The target is UPF0235 protein A3K49_06495, from bacteria.

Target sequence: MRLTVRVVPNAKRERLLEEEGRVKIYLNAPPVEGAANEALIAFLAEHYQVKRNAVRIISGEKSRTKAVEIKGI

Starting nanobody, numbered sequentially along the chain: QVQLAESGGGLVQAGGSLRLSCAASGRTSSLNWMGWFRQAPGKERDFVAGIFLGSGRTYYADSVKGRFTITRDNYKNTLYLQMDSLKPEDTAVYYCKGSNRIPGTTEREAVWGQGTLVTVSS

All structures and effects on binding described here are computed predictions, not measurements.

The first variant makes the change R108Y in CDR3 of the starting nanobody, which serves as the reference until a variant outperforms it. R108 rests against target E14, and their backbones share a hydrogen bond. Predicted affinity is lower with tyrosine, and the variant has no reliably modelled binding position. Since a backbone bond does not require a particular side chain, the loss suggests that the shape or charge of arginine also matters.

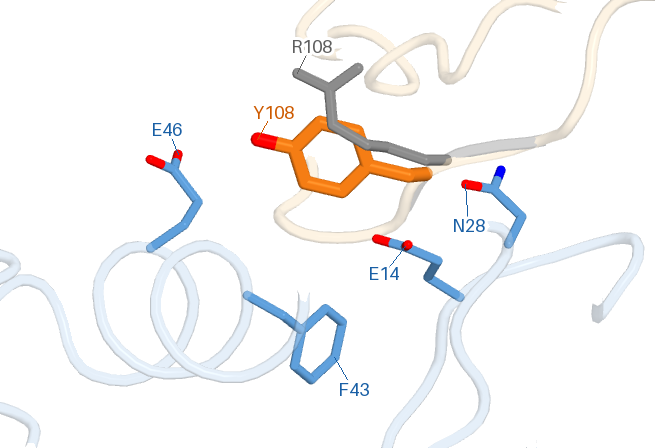
R108Y near target E14, N28, F43 and E46, with the old side chain in gray, the new one in orange and target residues in blue. Each close-up shows one of several predicted models, with close polar atoms joined by dashes; the text counts only contacts that most of the models share.

F52R replaces a CDR2 phenylalanine that lies against the helical target residues A35, E38 and A39. Computed binding goes down. The new contacts are uncertain, but the methyl groups of the target alanines probably suit a nonpolar ring better than a flexible, charged side chain, even with E38 nearby.

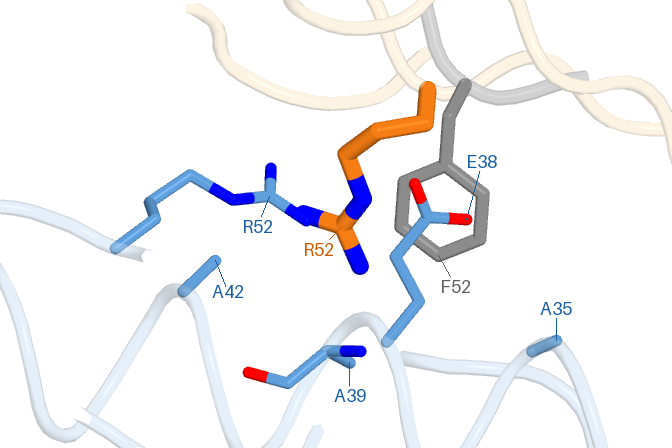
F52R with target A35, E38, A39, A42 and R52.

In CDR1, S29G removes the side chain of a serine that has no consistent contact with the target. Predicted affinity is about the same, and the change is not kept. Glycine makes no lasting contact either, which fits a position outside the interface.

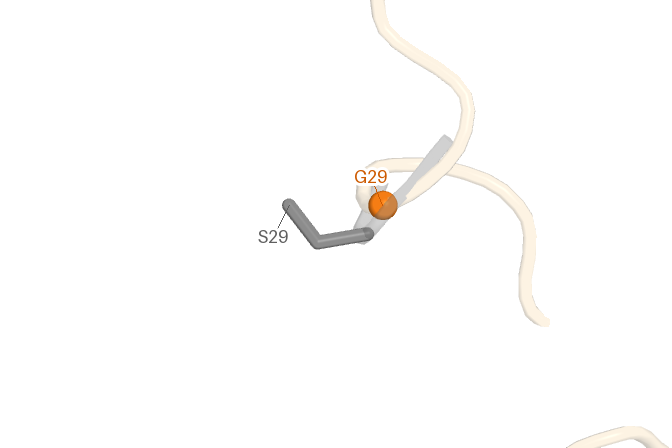
S29G, with no target residue close enough to be drawn.

E107N puts a neutral amide in place of the CDR3 glutamate that forms a salt bridge with target R13. The change is predicted to weaken binding, and the complex cannot be modelled with confidence. Asparagine is shorter and uncharged, so loss of the ion pair is a likely cause.

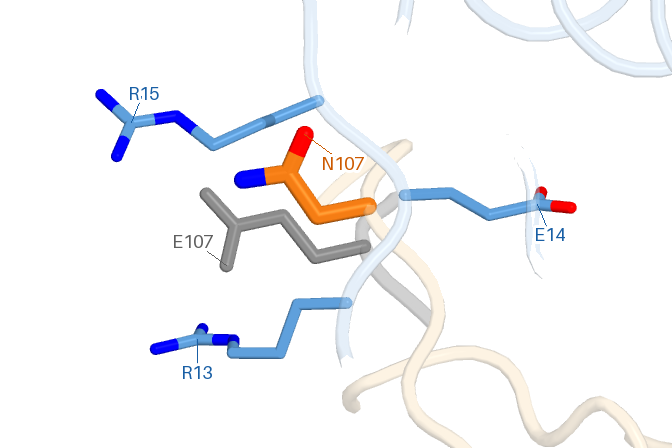
E107N with target R13, E14 and R15.

F52H exchanges the binder's phenyl ring, which covers target A35, E38 and A39, for an imidazole. This variant underperforms the reference in silico and has no well-defined placement. Histidine is aromatic but smaller and more polar, and may cover the alanine surface less effectively.

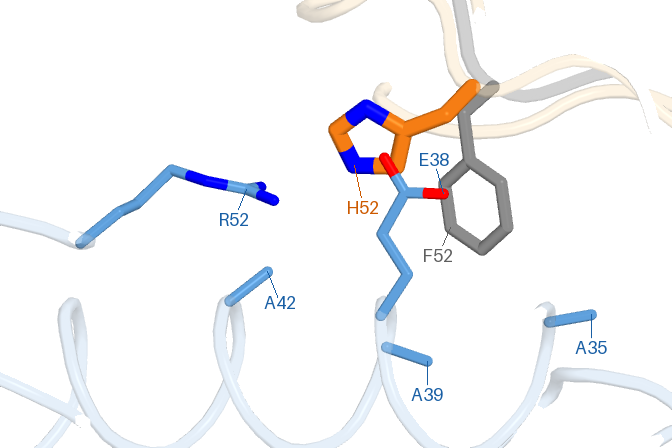
F52H beside target A35, E38, A39, A42 and R52.

I102Y introduces an aromatic side chain where a CDR3 isoleucine touches target R13. Computed binding is essentially unchanged, so the reference keeps isoleucine. Tyrosine lies against the same arginine, suggesting that either side chain can supply this contact.

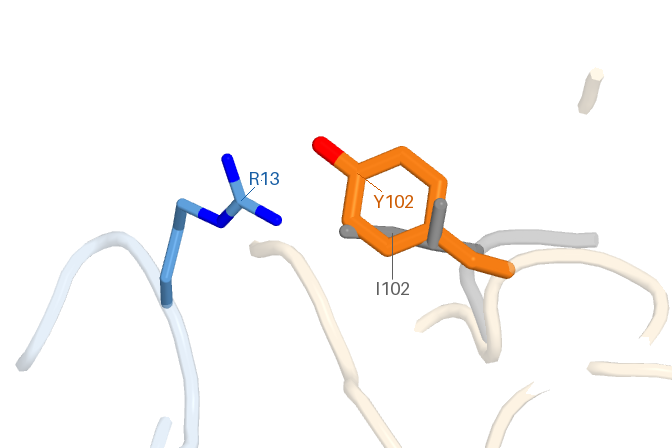
I102Y next to target R13.

Y59T shortens a CDR2 tyrosine that sits against target G34 and A35 and hydrogen bonds to E38 and the G34 backbone. The change is expected to hurt binding. No dependable arrangement of the complex emerges; threonine retains a hydroxyl group but is probably too small to fill the space of the ring.

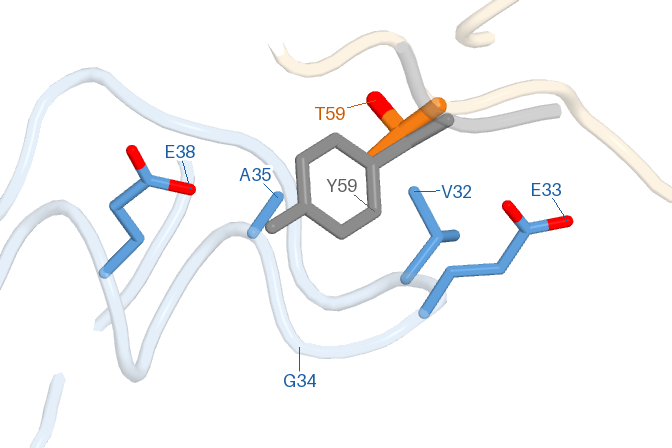
Y59T with target V32, E33, G34, A35 and E38.

Y59I places a branched hydrocarbon at the same binder position, where tyrosine contacts target G34, A35 and E38. Predicted affinity is lower than for the reference, and the isoleucine's contacts cannot be assigned. A flat ring may fit the exposed backbone around a glycine more closely than a branched side chain can.

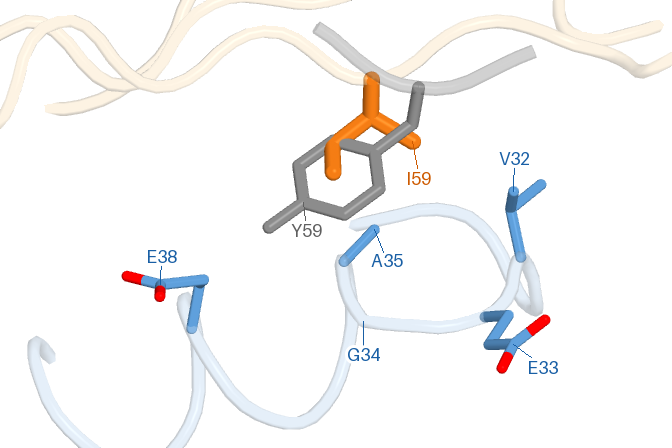
Y59I beside target V32, E33, G34, A35 and E38.

With E107L, the binder glutamate paired with target R13 becomes a nonpolar residue of similar bulk. Computed binding goes down, leaving the nanobody's placement uncertain. Leucine and asparagine both lack the negative charge, which supports the inference that the salt bridge matters.

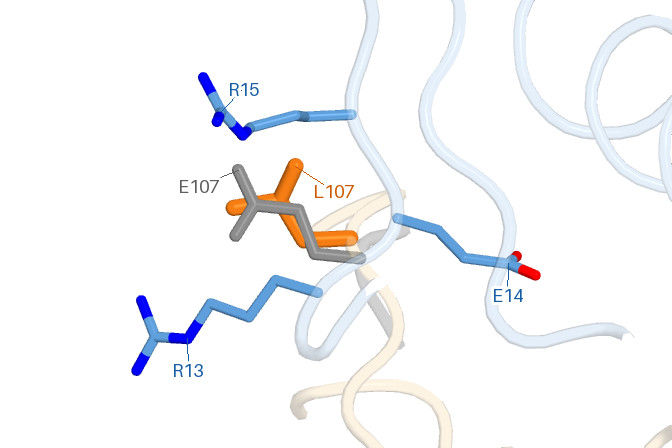
E107L beside target R13, E14 and R15.

R108K retains the positive charge of the CDR3 arginine that lies along target E14 and bonds to its backbone. Lysine is predicted to weaken binding. There is no trustworthy geometry to inspect, but charge alone appears insufficient, perhaps because lysine lacks the reach and the broad hydrogen-bonding group of arginine.

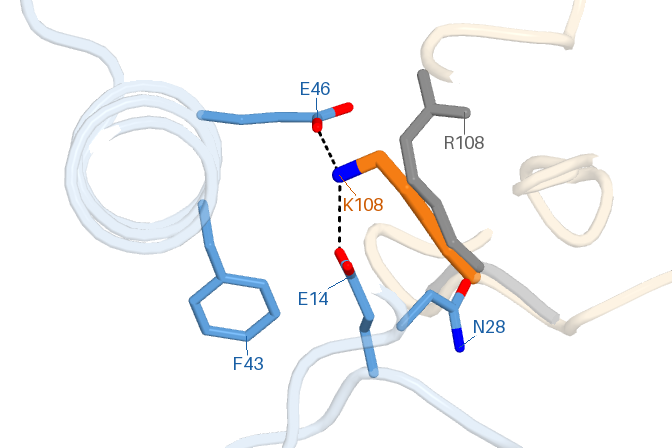
R108K with target E14, N28, F43 and E46.

R108E reverses the charge of that same binder arginine beside target E14. The variant underperforms in silico, and its binding position is unresolved. Repulsion between the glutamates could contribute, although the tyrosine and lysine results point to loss of arginine itself as the common factor.

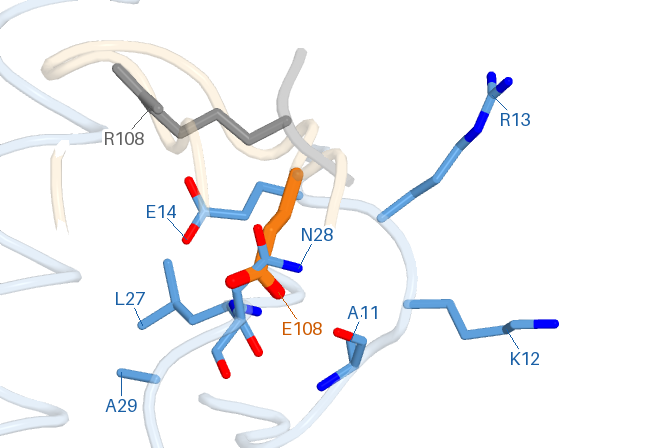
R108E, superimposed on the reference's binding position, with target A11, K12, R13, E14, L27, N28 and A29.

Y59L substitutes leucine for the binder tyrosine that meets target G34, A35 and E38. Predicted affinity is lower, with no reliable picture of the new contacts. Threonine, isoleucine and leucine all remove the aromatic ring as well as its hydroxyl, so these variants do not separate the roles of those groups.

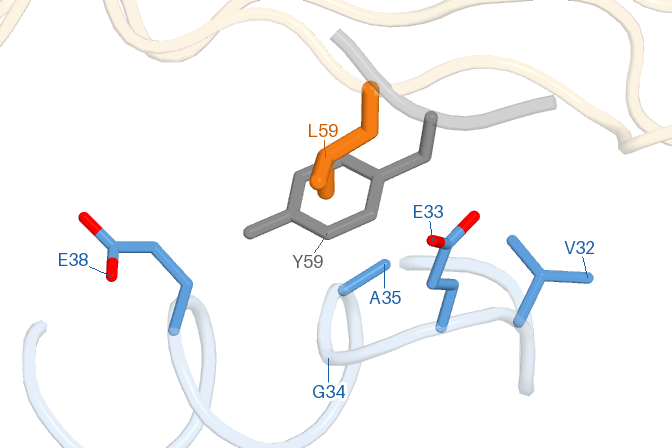
Y59L near target V32, E33, G34, A35 and E38.

F52W enlarges the CDR2 ring that rests on target A35, E38 and A39. Tryptophan is expected to hurt binding, and the modelled complex is poorly defined. The indole may be too bulky; together with the arginine and histidine results, this suggests a site matched to both the size and the nonpolar character of phenylalanine.

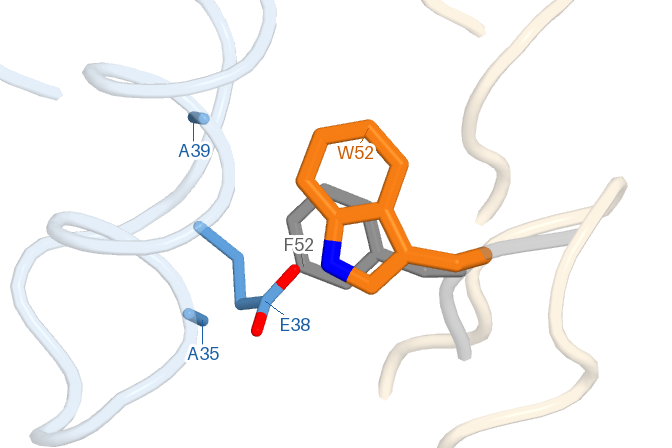
F52W with target A35, E38 and A39.

S99V replaces a CDR3 serine that touches and hydrogen bonds to target N28. Computed binding goes up, and this variant becomes the reference. Valine only grazes N28, but binder W33 now lies against target N28 and A29 and hydrogen bonds to the N28 backbone. Hydrogen bonds from binder Y59 and K97 to the target backbone, at G34 and N28 respectively, are lost, as is the contact of binder T106 with target E46. The benefit may therefore be indirect, with valine letting the interface settle more closely around W33.

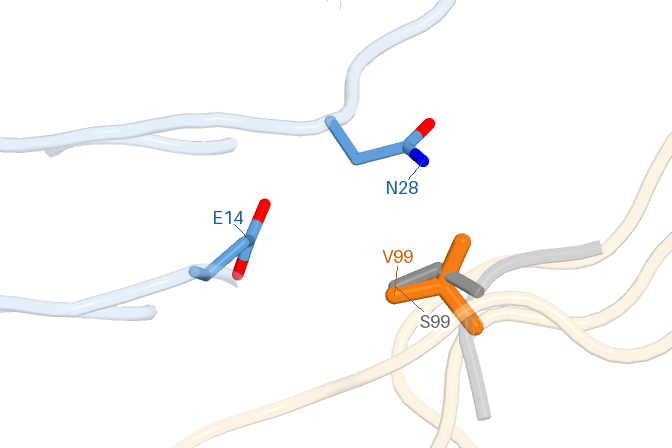
S99V with target E14 and N28.

On this background, Y59F removes the hydroxyl from the binder tyrosine, which now contacts target V32, G34 and A35 and hydrogen bonds to E38. The change is predicted to strengthen binding and is carried forward with S99V. Phenylalanine gives up the hydrogen bond but fits against all the same residues. The ring thus appears to be the important feature, and the hydroxyl may not repay the cost of shedding its bound water in this setting.

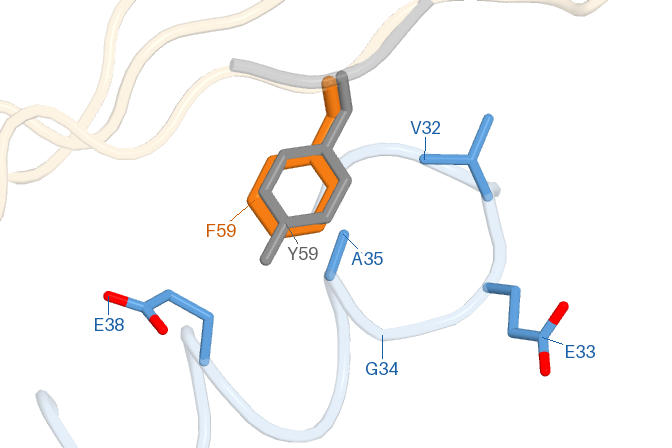
Y59F with target V32, E33, G34, A35 and E38.

N32S shortens a CDR1 asparagine that makes only marginal contact with target E14 and A42. Predicted affinity is higher, and the change joins the reference. Serine just brushes A42, while binder R108 gains contact with target E46. A smaller residue may leave CDR3 more room to approach the target helix, though the serine's own contacts explain little.

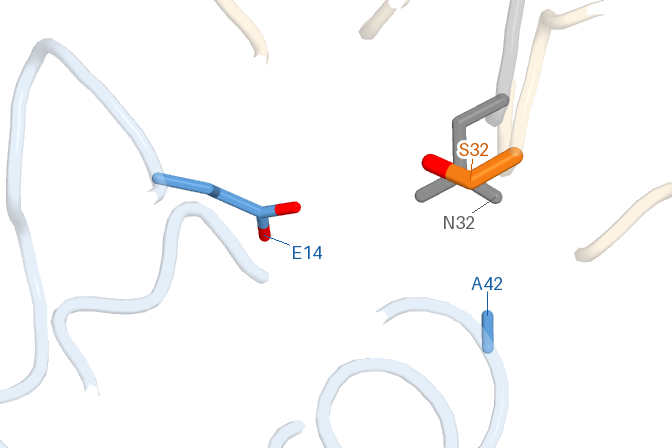
N32S with target E14 and A42.

N100A trims a CDR3 asparagine that has no persistent contact with the target. The variant outperforms the reference in silico and replaces it. Alanine also lacks a stable target partner, so the contacts do not explain the gain; an effect on loop conformation is one possibility.

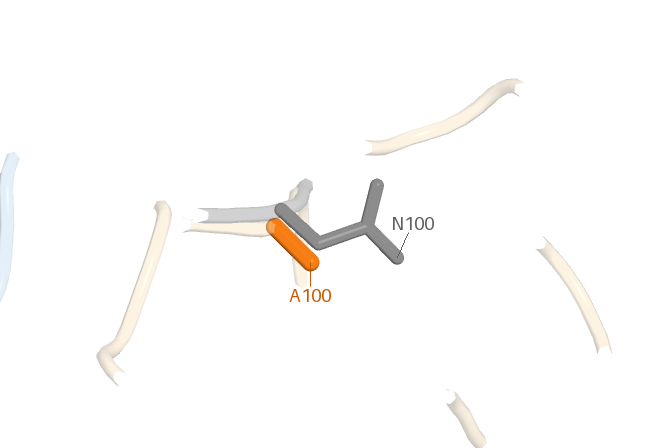
N100A, with no target residue near enough to be shown.

F59I exchanges the binder ring lying across target V32, G34, A35 and E38 for a branched aliphatic side chain. Computed binding goes down sharply, and the reference retains phenylalanine. Isoleucine still reaches V32 and A35 but loses G34 and E38, and binder R57 no longer nestles against target E38. Because neither side chain at this position carries a hydroxyl, the comparison points to the ring, which may also help position R57.

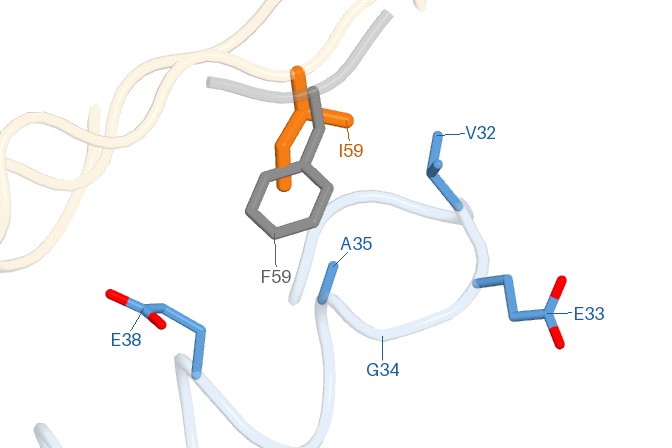
F59I beside target V32, E33, G34, A35 and E38.

The best design overall combines N32S, Y59F, S99V and N100A, and its predicted affinity is far higher than that of the starting nanobody.

Final sequence: QVQLAESGGGLVQAGGSLRLSCAASGRTSSLSWMGWFRQAPGKERDFVAGIFLGSGRTFYADSVKGRFTITRDNYKNTLYLQMDSLKPEDTAVYYCKGVARIPGTTEREAVWGQGTLVTVSS

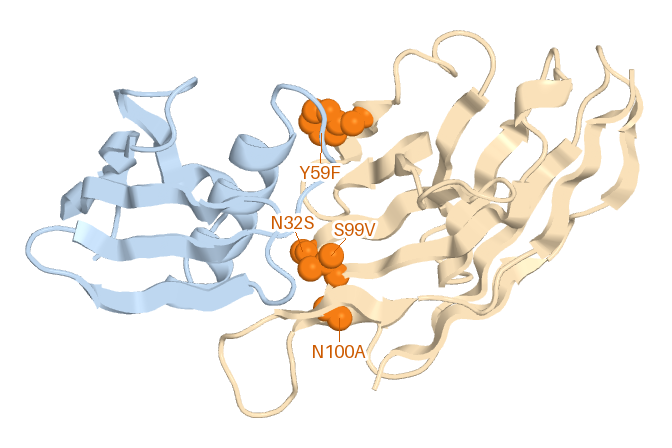
The whole final complex, with the target in pale blue, the binder in pale orange and side chains that differ from the start as orange spheres.

Against this target, the predictions favor a binder that covers the N28 to G34 loop and the following helix with aromatic rings. In the final model, binder W33 lies on target N28, A29 and P30, and framework residue F47 on target P30, P31 and V32. Binder F52 covers target P30, A35, E38 and A39, while binder F59 spans target V32, G34, A35 and E38. Phenylalanine is the preferred residue among those tried at both 52 and 59; the roles of W33 and F47 rest on modelled contacts alone.

Around these rings, the predictions favor complementary charges. Binder E107 pairs with target R13. Binder R108 keeps its backbone bond to target E14, forms salt bridges with target E14 and E46, touches F43 and hydrogen bonds to the A42 backbone, a network that may explain the preference for arginine. Binder R57 and R101, neither of which is varied, pair with target E38 and E46, respectively. Where direct contact is light or absent, compact side chains are favored: serine at binder position 32, valine at 99 beside target N28, and alanine at 100.

The binder changes S29G and I102Y are computed to be about neutral. The changes to avoid, all predicted to weaken binding, are a charged, more polar or larger residue at binder position 52, loss of the ring at 59, loss of the negative charge at 107, and replacement of the arginine at 108, even by lysine.